# Side-chain swaps in a nanobody against a Rhizopus Tc1-like transposase domain

Target, a Transposase Tc1-like domain-containing protein from Rhizopus: MTRSLSQGLQNSLRSLLSESDMSFDEIAQRLYVSKSTVSRYCNSWGIARPDNLGGRPSILSKTSKALMKRMVLNGELKTAKQVHRHFVNLYPKLTYYTILNALKSMDFKTSSQRKHLFYARSA

Starting binder, a 121-residue nanobody: QVQLQESGGGLVQAGGSLRLSCAASRSLSSILAMNWYRQPPGMQRELVATIYVFGMTDYADSVKGRFTISRDRARNTVYLQMNSLKPEDTGVYYCNAAVPVPGSDTDPQYWGQGTQVTVSS

Predicted starting complex, target first:
Amino acid sequence: MTRSLSQGLQNSLRSLLSESDMSFDEIAQRLYVSKSTVSRYCNSWGIARPDNLGGRPSILSKTSKALMKRMVLNGELKTAKQVHRHFVNLYPKLTYYTILNALKSMDFKTSSQRKHLFYARSA
Amino acid sequence: QVQLQESGGGLVQAGGSLRLSCAASRSLSSILAMNWYRQPPGMQRELVATIYVFGMTDYADSVKGRFTISRDRARNTVYLQMNSLKPEDTGVYYCNAAVPVPGSDTDPQYWGQGTQVTVSS
């Protein structure tokens, strides 16, 4: 059984869902609630949002991302193109853009010359 | 969904070897990871070894250097070579496959029936 949020917190949540373009993840972080809580209230209140703002699901699983990171760090995959080529067998509709976004979220960048991936911790 | 069939278990004296096999009902190239788990008598099931779709492997500390996970992609089969067996390696060994689902943070897992390994003193 899930506890209800306070009325003040509900008011803030409704406002962010209705009046901002923040993703579910961003709203959850701002209000210190779970992403599932944000989704549950959005659905129960019937708030319409653009698909790209609803806390877009990652096509890649956590395990797939972890494997990807390890293979790049180990040097088994050197470029985003190589990463894409290897993972399409698991995810047939996987796009190169999704790979670039996933690698960026793991703090990898590409060198301007050979497009080799390198780890560059952003913080 | 994936069906998994283990074989190769049995009774062996300490210091001996066994090779377990796990045949999968679909191509290993579509399975993110194949795992071996074991359940010792009266204990919880524990992860023993993993082979990922691209060949990278992981082992539990208790079996490193003694067990080797491998595969034959043409036969859709994963193996666990168990050397220098100890009585504490006794248990039911399960094959497990993790299959990715786009848009899910978790990967559904499929289990075999298990094969008994008994290591006598």
């Amino acid at each position: 059984m899930t506890r209800s949020l306070s009325q003040g917190l509900q008011n803030s949540l409704r406002s962010l869902l209705s009046e901002s373009d923040m993703s579910f993840d961003e709203i959850a972080q701002r209000l210190y609630v779970s992403k599932s809580t944000v989704s549950r209230y959005c659905n129960s209140w019937g708030i319409a949002r653009p698909d790209n703002l609803g806390g877009r699901p990652s096509i890649l699983s956590k395990t797939s991302k972890a494997l990807m990171k390890r293979m790049v760090l180990n040097g088994e995959l050197k470029t985003a193109k190589q990463v894409h080529r290897h993972f399409v067998n698991l995810y047939p509709k996987l796009t190169y853009y999704t790979i670039l976004n996933a690698l960026k979220s793991m703090d990898f960048k590409t060198s301007s010359q050979r497009k080799h991936l390198f780890y560059a911790r952003s913080a | 969904q994936v069906q998994l069939q283990e074989s190769g278990g049995g009774l062996v004296q300490a210091g001996g070897s066994l090779r377990l096999s796990c045949a999968a009902s679909r191509s290993l190239s579509s399975i993110l990871a194949m795992n071996w788990y074991r359940q010792p008598p009266g204990m919880q099931r524990e992860l023993v070894a993993t082979i990922y779709v691209f060949g990278m492997t992981d082992y539990a500390d208790s079996v490193k250097g003694r067990f080797t996970i491998s595969r034959d992609r043409a036969r859709n089969t994963v193996y666990l070579q168990m050397n220098s067996l100890k009585p504490e390696d006794t248990g039911v060994y399960y094959c497990n496959a993790a299959v990715p689902v786009p848009g899910s943070d978790t990967d559904p897992q499929y289990w075999g029936q298990g094969t008994q390994v008994t290591v006598s003193s």

The site comprised helical target residues within K62 to M71 and H86 to L90, plus loop residues around I59 and Y91. The binder's CDR2 covered a largely hydrophobic patch (target L67, M71, H86, F87 and L90), and its D58 formed a salt bridge with target R70. CDR1 rested on target T63 and S64, while CDR3 followed target I59 to K62 and reached Y91.

Every structure and binding outcome here was predicted by computation, not measured. Numbering is sequential along each chain, not an antibody scheme. Each step began from the working design, the best binder up to that point.

## Step 1: L to E at position 32

Binder L32, in CDR1, lay against target T63 and S64. All told, the glutamate variant was predicted to bind far more weakly. It had no reliable placement on the target, perhaps because partly burying a carboxylate costs favorable contact with water. L32 stayed.

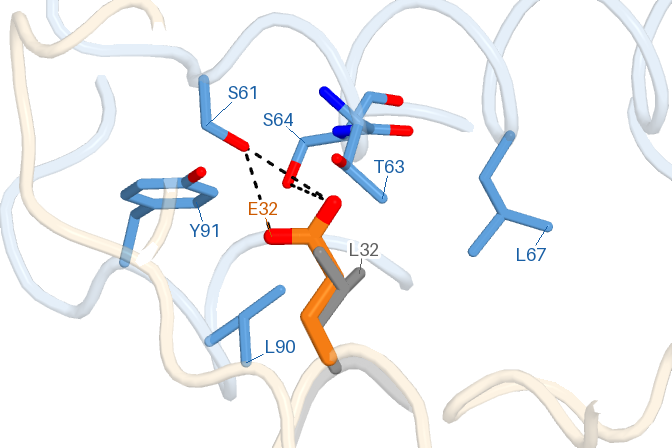
L to E at position 32, with the old side chain gray, the new one orange, and target residues including T63, S64 and L90 blue. Only one of the repeated predictions is pictured each time, with dashes for its possible hydrogen bonds; the text follows the consensus of the predictions, so the two can differ.

## Step 2: S to A at position 29

Binder S29 only grazed target N89 and L90. Against the working design, predicted binding was a tie. Alanine grazed the same pair, suggesting that the hydroxyl contributed little. The swap was not kept.

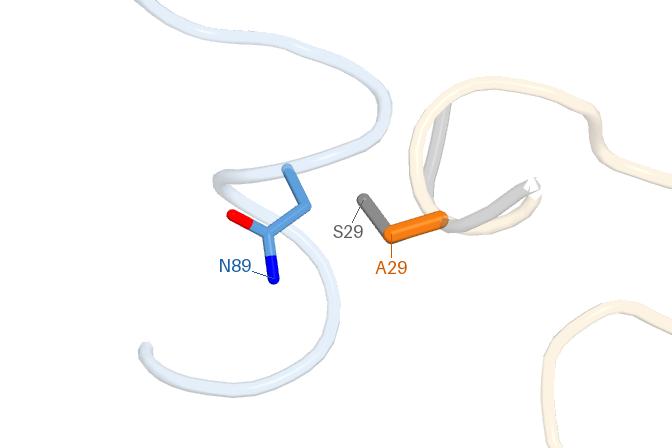
S to A at position 29 near target N89, with the old binder overlaid on the new pose.

## Step 3: L to H at position 32

Histidine replaced the binder leucine resting on target T63 and S64. This variant was modelled as a far weaker binder than the working design and was dropped. Its docking was uncertain. Like glutamate, the polar ring probably could not reproduce leucine's nonpolar fit.

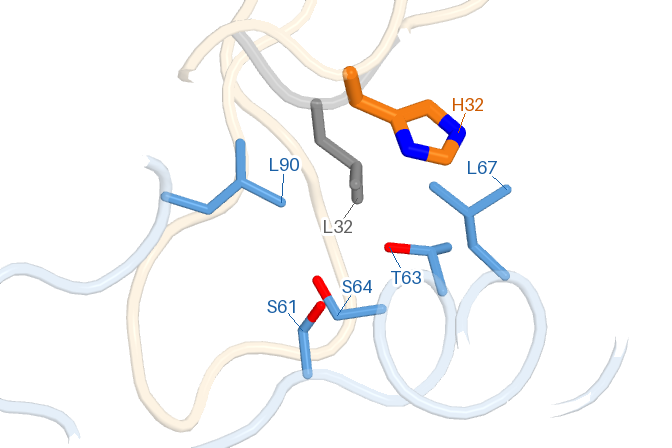
L to H at position 32, with target S61, T63, S64, L67 and L90.

## Step 4: L to M at position 32, F to W at 54, T to I at 57, D to N at 105

Binder L32 touched target T63 and S64, and binder F54 covered target L67, M71, H86 and F87. Binder T57 skimmed target R70, while binder D105 leaned on target K62 and shared a backbone hydrogen bond with it.

These swaps rendered the binder less potent in predicted binding, and none was kept. No dependable complex emerged. Tryptophan may have crowded the patch, but no single swap could be blamed.

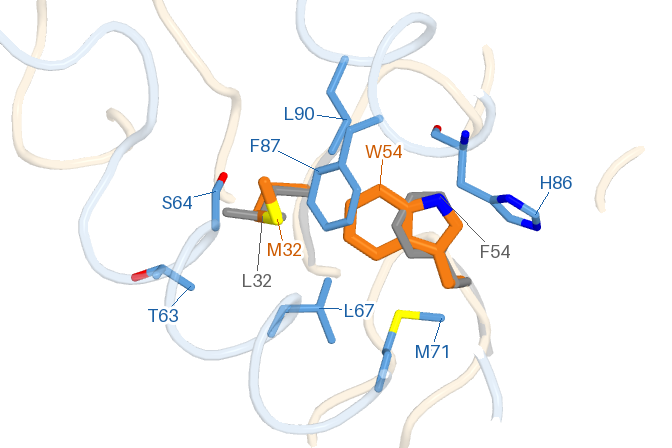
F to W at position 54 and L to M at 32, overlaid on the earlier pose, with target residues including T63, L67, M71 and F87.

## Step 5: P to A at position 102

Binder P102, in CDR3, sat against target I59. The predicted effect of alanine was stronger binding, and this became the working design.

A102 only brushed target I59 and Y91, and binder D107 lost its hydrogen bond to target T63, so the contacts did not explain the gain. Removing proline's ring may have relaxed the loop.

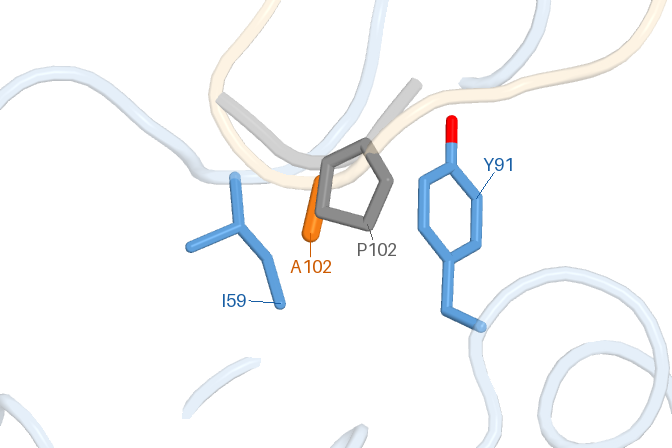
P to A at position 102, with target I59 and Y91.

## Step 6: S to I at position 29, S to G at 30, Y to L at 52, G to K at 103

Binder S29 and S30 lightly touched target N89 and L90. Binder Y52 pressed on target L67, and binder G103 shared a backbone hydrogen bond with target I59.

All told, this variant was expected to bind far more weakly and was discarded. It could not be placed with confidence. Losing the aromatic ring at 52 was one plausible cause, though this step did not separate the swaps.

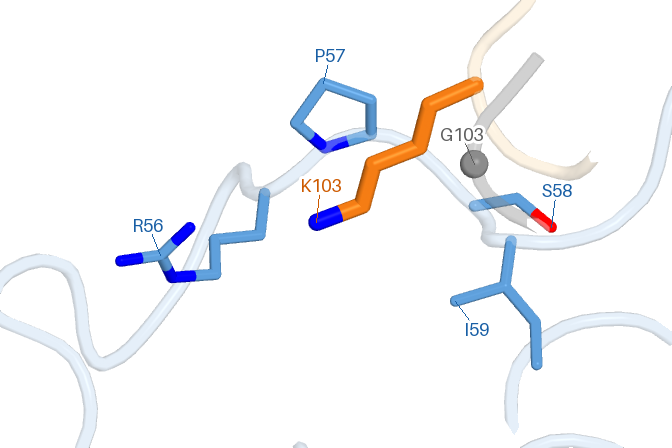
G to K at position 103, overlaid on the earlier pose, with target R56, P57, S58 and I59.

## Step 7: D to G at position 105

Binder D105 held target K62 through packing and a backbone hydrogen bond. In predicted binding, the advantage went to the working design, so D105 stayed.

Glycine merely skimmed target S58 through K62, and the backbone bond between binder G103 and target I59 also disappeared. Added flexibility probably loosened this stretch of CDR3.

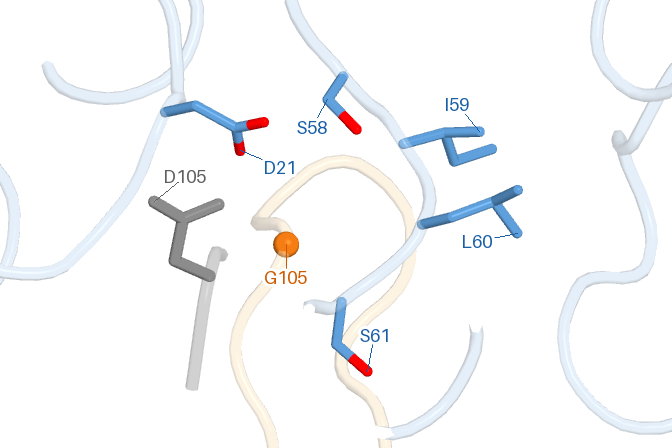
D to G at position 105, with target D21 and S58 through S61, and the old binder overlaid on the new pose.

## Step 8: V to E at position 53

Binder V53, in CDR2, contacted target L90. The glutamate variant was computed to be a weaker binder than the working design and was set aside. Its position on the target was unresolved. A charge likely suited this hydrophobic surface poorly.

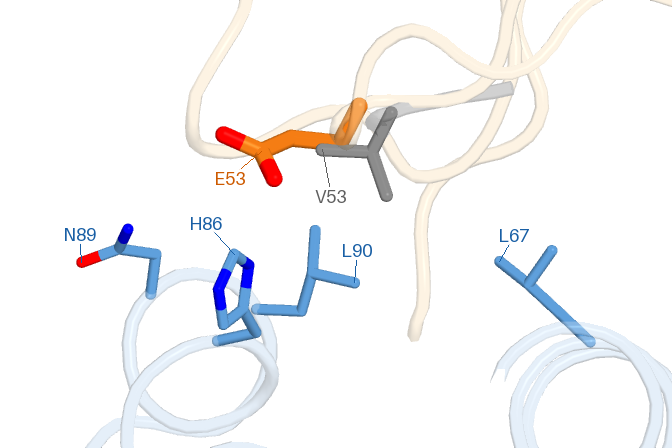
V to E at position 53, with target L67, H86, N89 and L90.

## Step 9: G to I at position 103

Binder G103 made a backbone hydrogen bond to target I59. Isoleucine rendered the binder more potent in modelled binding and was carried forward.

I103 itself hardly touched target I59. Instead, binder A102 took over the backbone bond and settled against target S58 and Y91. The branched residue may have steered the loop into a better shape. Alanine at 102 also offered a backbone NH that the original proline lacked.

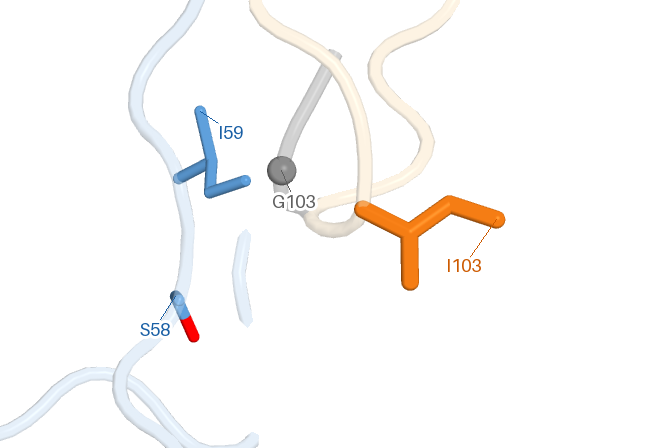
G to I at position 103, with target S58 and I59.

## Step 10: V to F at position 53

Binder V53 still rested on target L90. With phenylalanine, binding was expected to be neither stronger nor weaker, so valine stayed.

The ring reached target L67, H86, F87 and L90. However, binder F54 lost its packing on target L67 and F87, as did binder L32 on target S64. The neighboring rings seemed to compete for one surface.

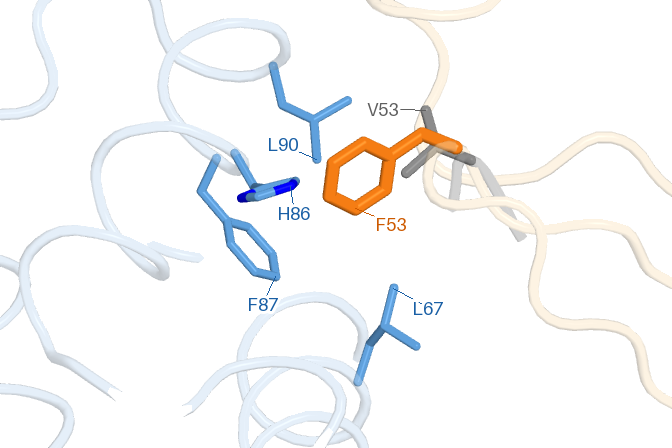
V to F at position 53, with target L67, H86, F87 and L90.

## Step 11: Y to I at position 52

Binder Y52 lay on target L67. All told, the isoleucine variant was predicted to bind far more weakly and was dropped. No trustworthy pose was found. Hydrophobicity alone apparently could not replace tyrosine's reach and flat shape.

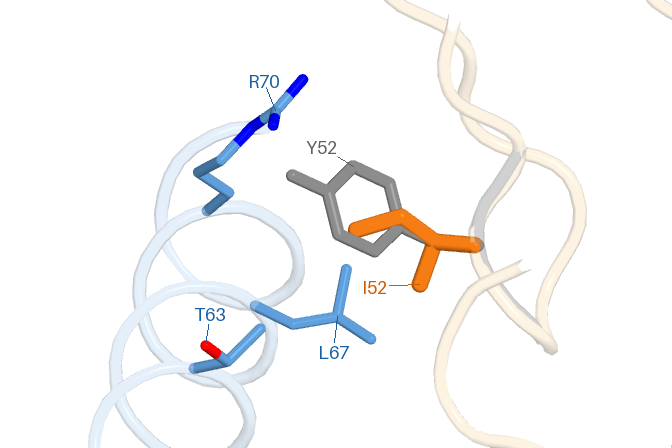
Y to I at position 52, overlaid on the earlier pose, with target T63, L67 and R70.

## Step 12: S to T at position 30, V to F at 53, F to L at 54, M to P at 56

Binder S30 grazed target N89 and L90, and binder V53 touched target L90. Binder F54 covered target L67, M71, H86 and F87, while binder M56 leaned on target R70. In predicted binding, a large advantage went to the variant, which became the working design.

Binder F53 now spanned target L67, H86, F87 and L90, while binder L54 held target M71, H86 and F87. Binder P56 met target L67 and M71, and binder T57 gained a backbone hydrogen bond to target R70. Binder T30 remained peripheral.

Since F53 alone had tied, the gain needed at least one other swap. Plausibly, the smaller leucine made room for the ring while proline shaped the turn.

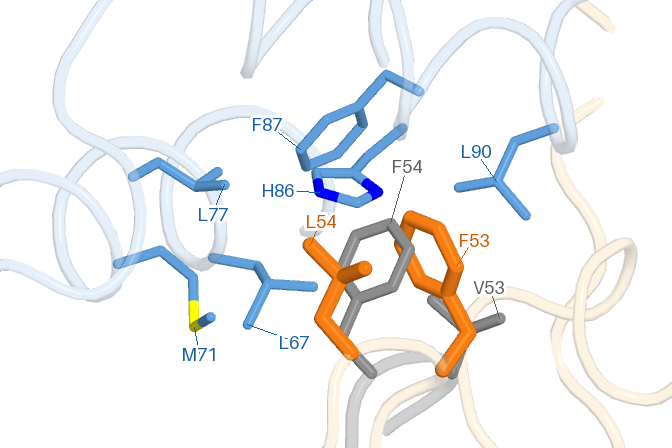
F to L at position 54 and V to F at 53, with target L67, M71, L77, H86, F87 and L90.

## Step 13: S to R at position 104

Binder S104 made only glancing contact with target I59. The arginine variant was modelled as a far weaker binder than the working design and was rejected.

R104 brushed target P50, and binder D107 regained its hydrogen bond to target T63. However, binder A102 lost its backbone bond to target I59 and its packing on target Y91. The long, charged side chain probably disturbed how CDR3 met the target loop.

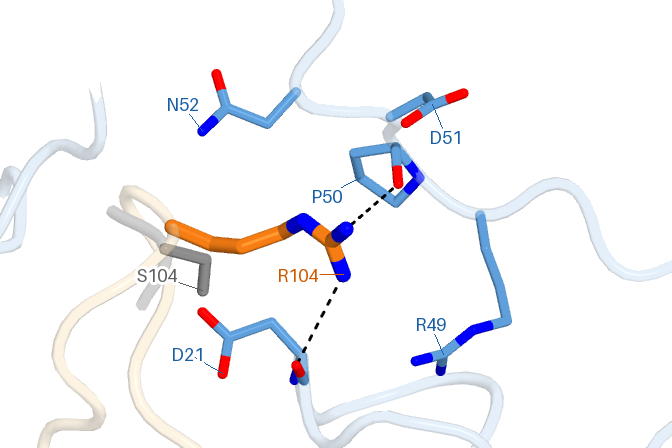
S to R at position 104, with target D21 and R49 through N52, and the old binder overlaid on the new pose.

## Step 14: Y to L at position 52

In the remodelled CDR2, binder Y52 still pressed on target L67. The computed effect of leucine was much weaker binding, so tyrosine stayed. As with isoleucine, the complex was uncertain, again suggesting a need for tyrosine's ring or hydroxyl.

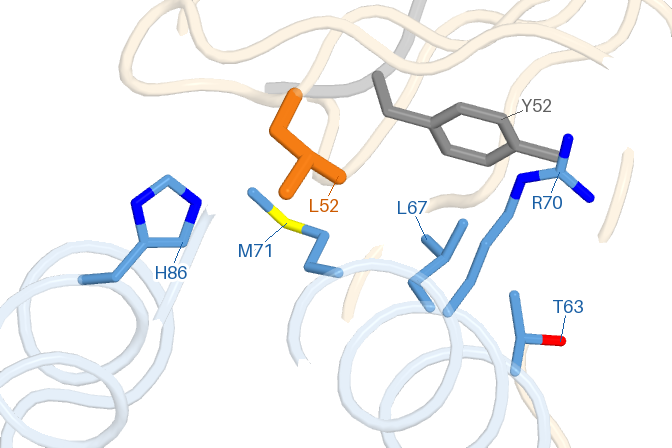
Y to L at position 52, with target T63, L67, R70, M71 and H86.

## Step 15: I to P at position 31

Binder I31 scarcely reached target L90. Proline was expected to weaken binding greatly and was not kept. The variant had no reliable pose, which so slight a contact did not explain. Proline may have distorted CDR1 and displaced binder L32.

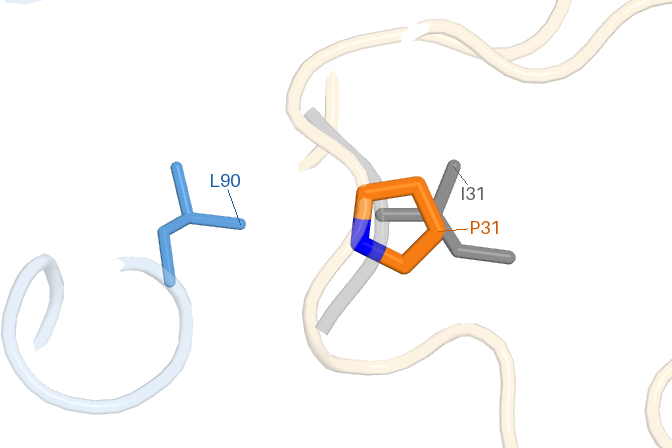
I to P at position 31, overlaid on the earlier pose, with target L90.

## The final design

The best design came from step 12. It had a confidently modelled interface and was predicted to bind far more strongly than the start. It carried T30, F53, L54, P56, A102 and I103.

Final sequence: QVQLQESGGGLVQAGGSLRLSCAASRSLSTILAMNWYRQPPGMQRELVATIYFLGPTDYADSVKGRFTISRDRARNTVYLQMNSLKPEDTGVYYCNAAVPVAISDTDPQYWGQGTQVTVSS

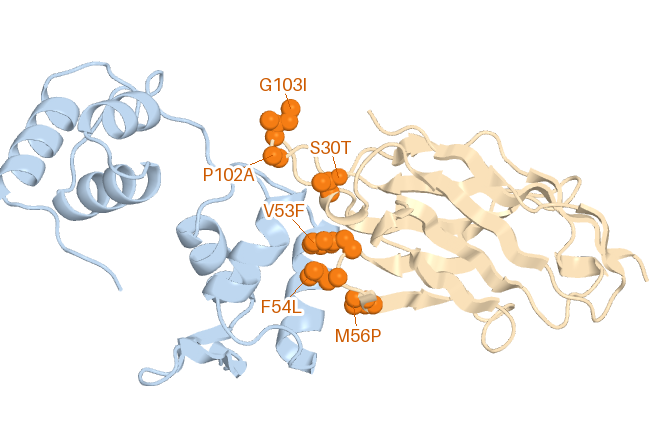
The whole final complex, with the target pale blue, the binder pale orange, and side chains differing from the start as orange spheres.

## What this target wanted from a binder

The predictions favored a closely fitted hydrophobic CDR2 over target L67, M71, H86, F87 and L90: tyrosine at 52, with phenylalanine at 53, leucine at 54 and proline at 56 as a set. Beside these, binder D58 and the T57 backbone held target R70. Leucine was preferred at binder position 32, against target T63, S64 and L90.

In CDR3, they favored alanine at 102 and isoleucine at 103, with binder A102 and D105 making backbone bonds to target I59 and K62, respectively. Binder P100 rested on target L90 and Y91, and binder D107 hydrogen-bonded to target S61, though neither was varied.

The predictions argued against glutamate or histidine at binder position 32, glutamate at 53, and isoleucine or leucine at 52. They also disfavored proline at 31, arginine at 104 and glycine at 105, where loop shape probably mattered more than direct side-chain contact.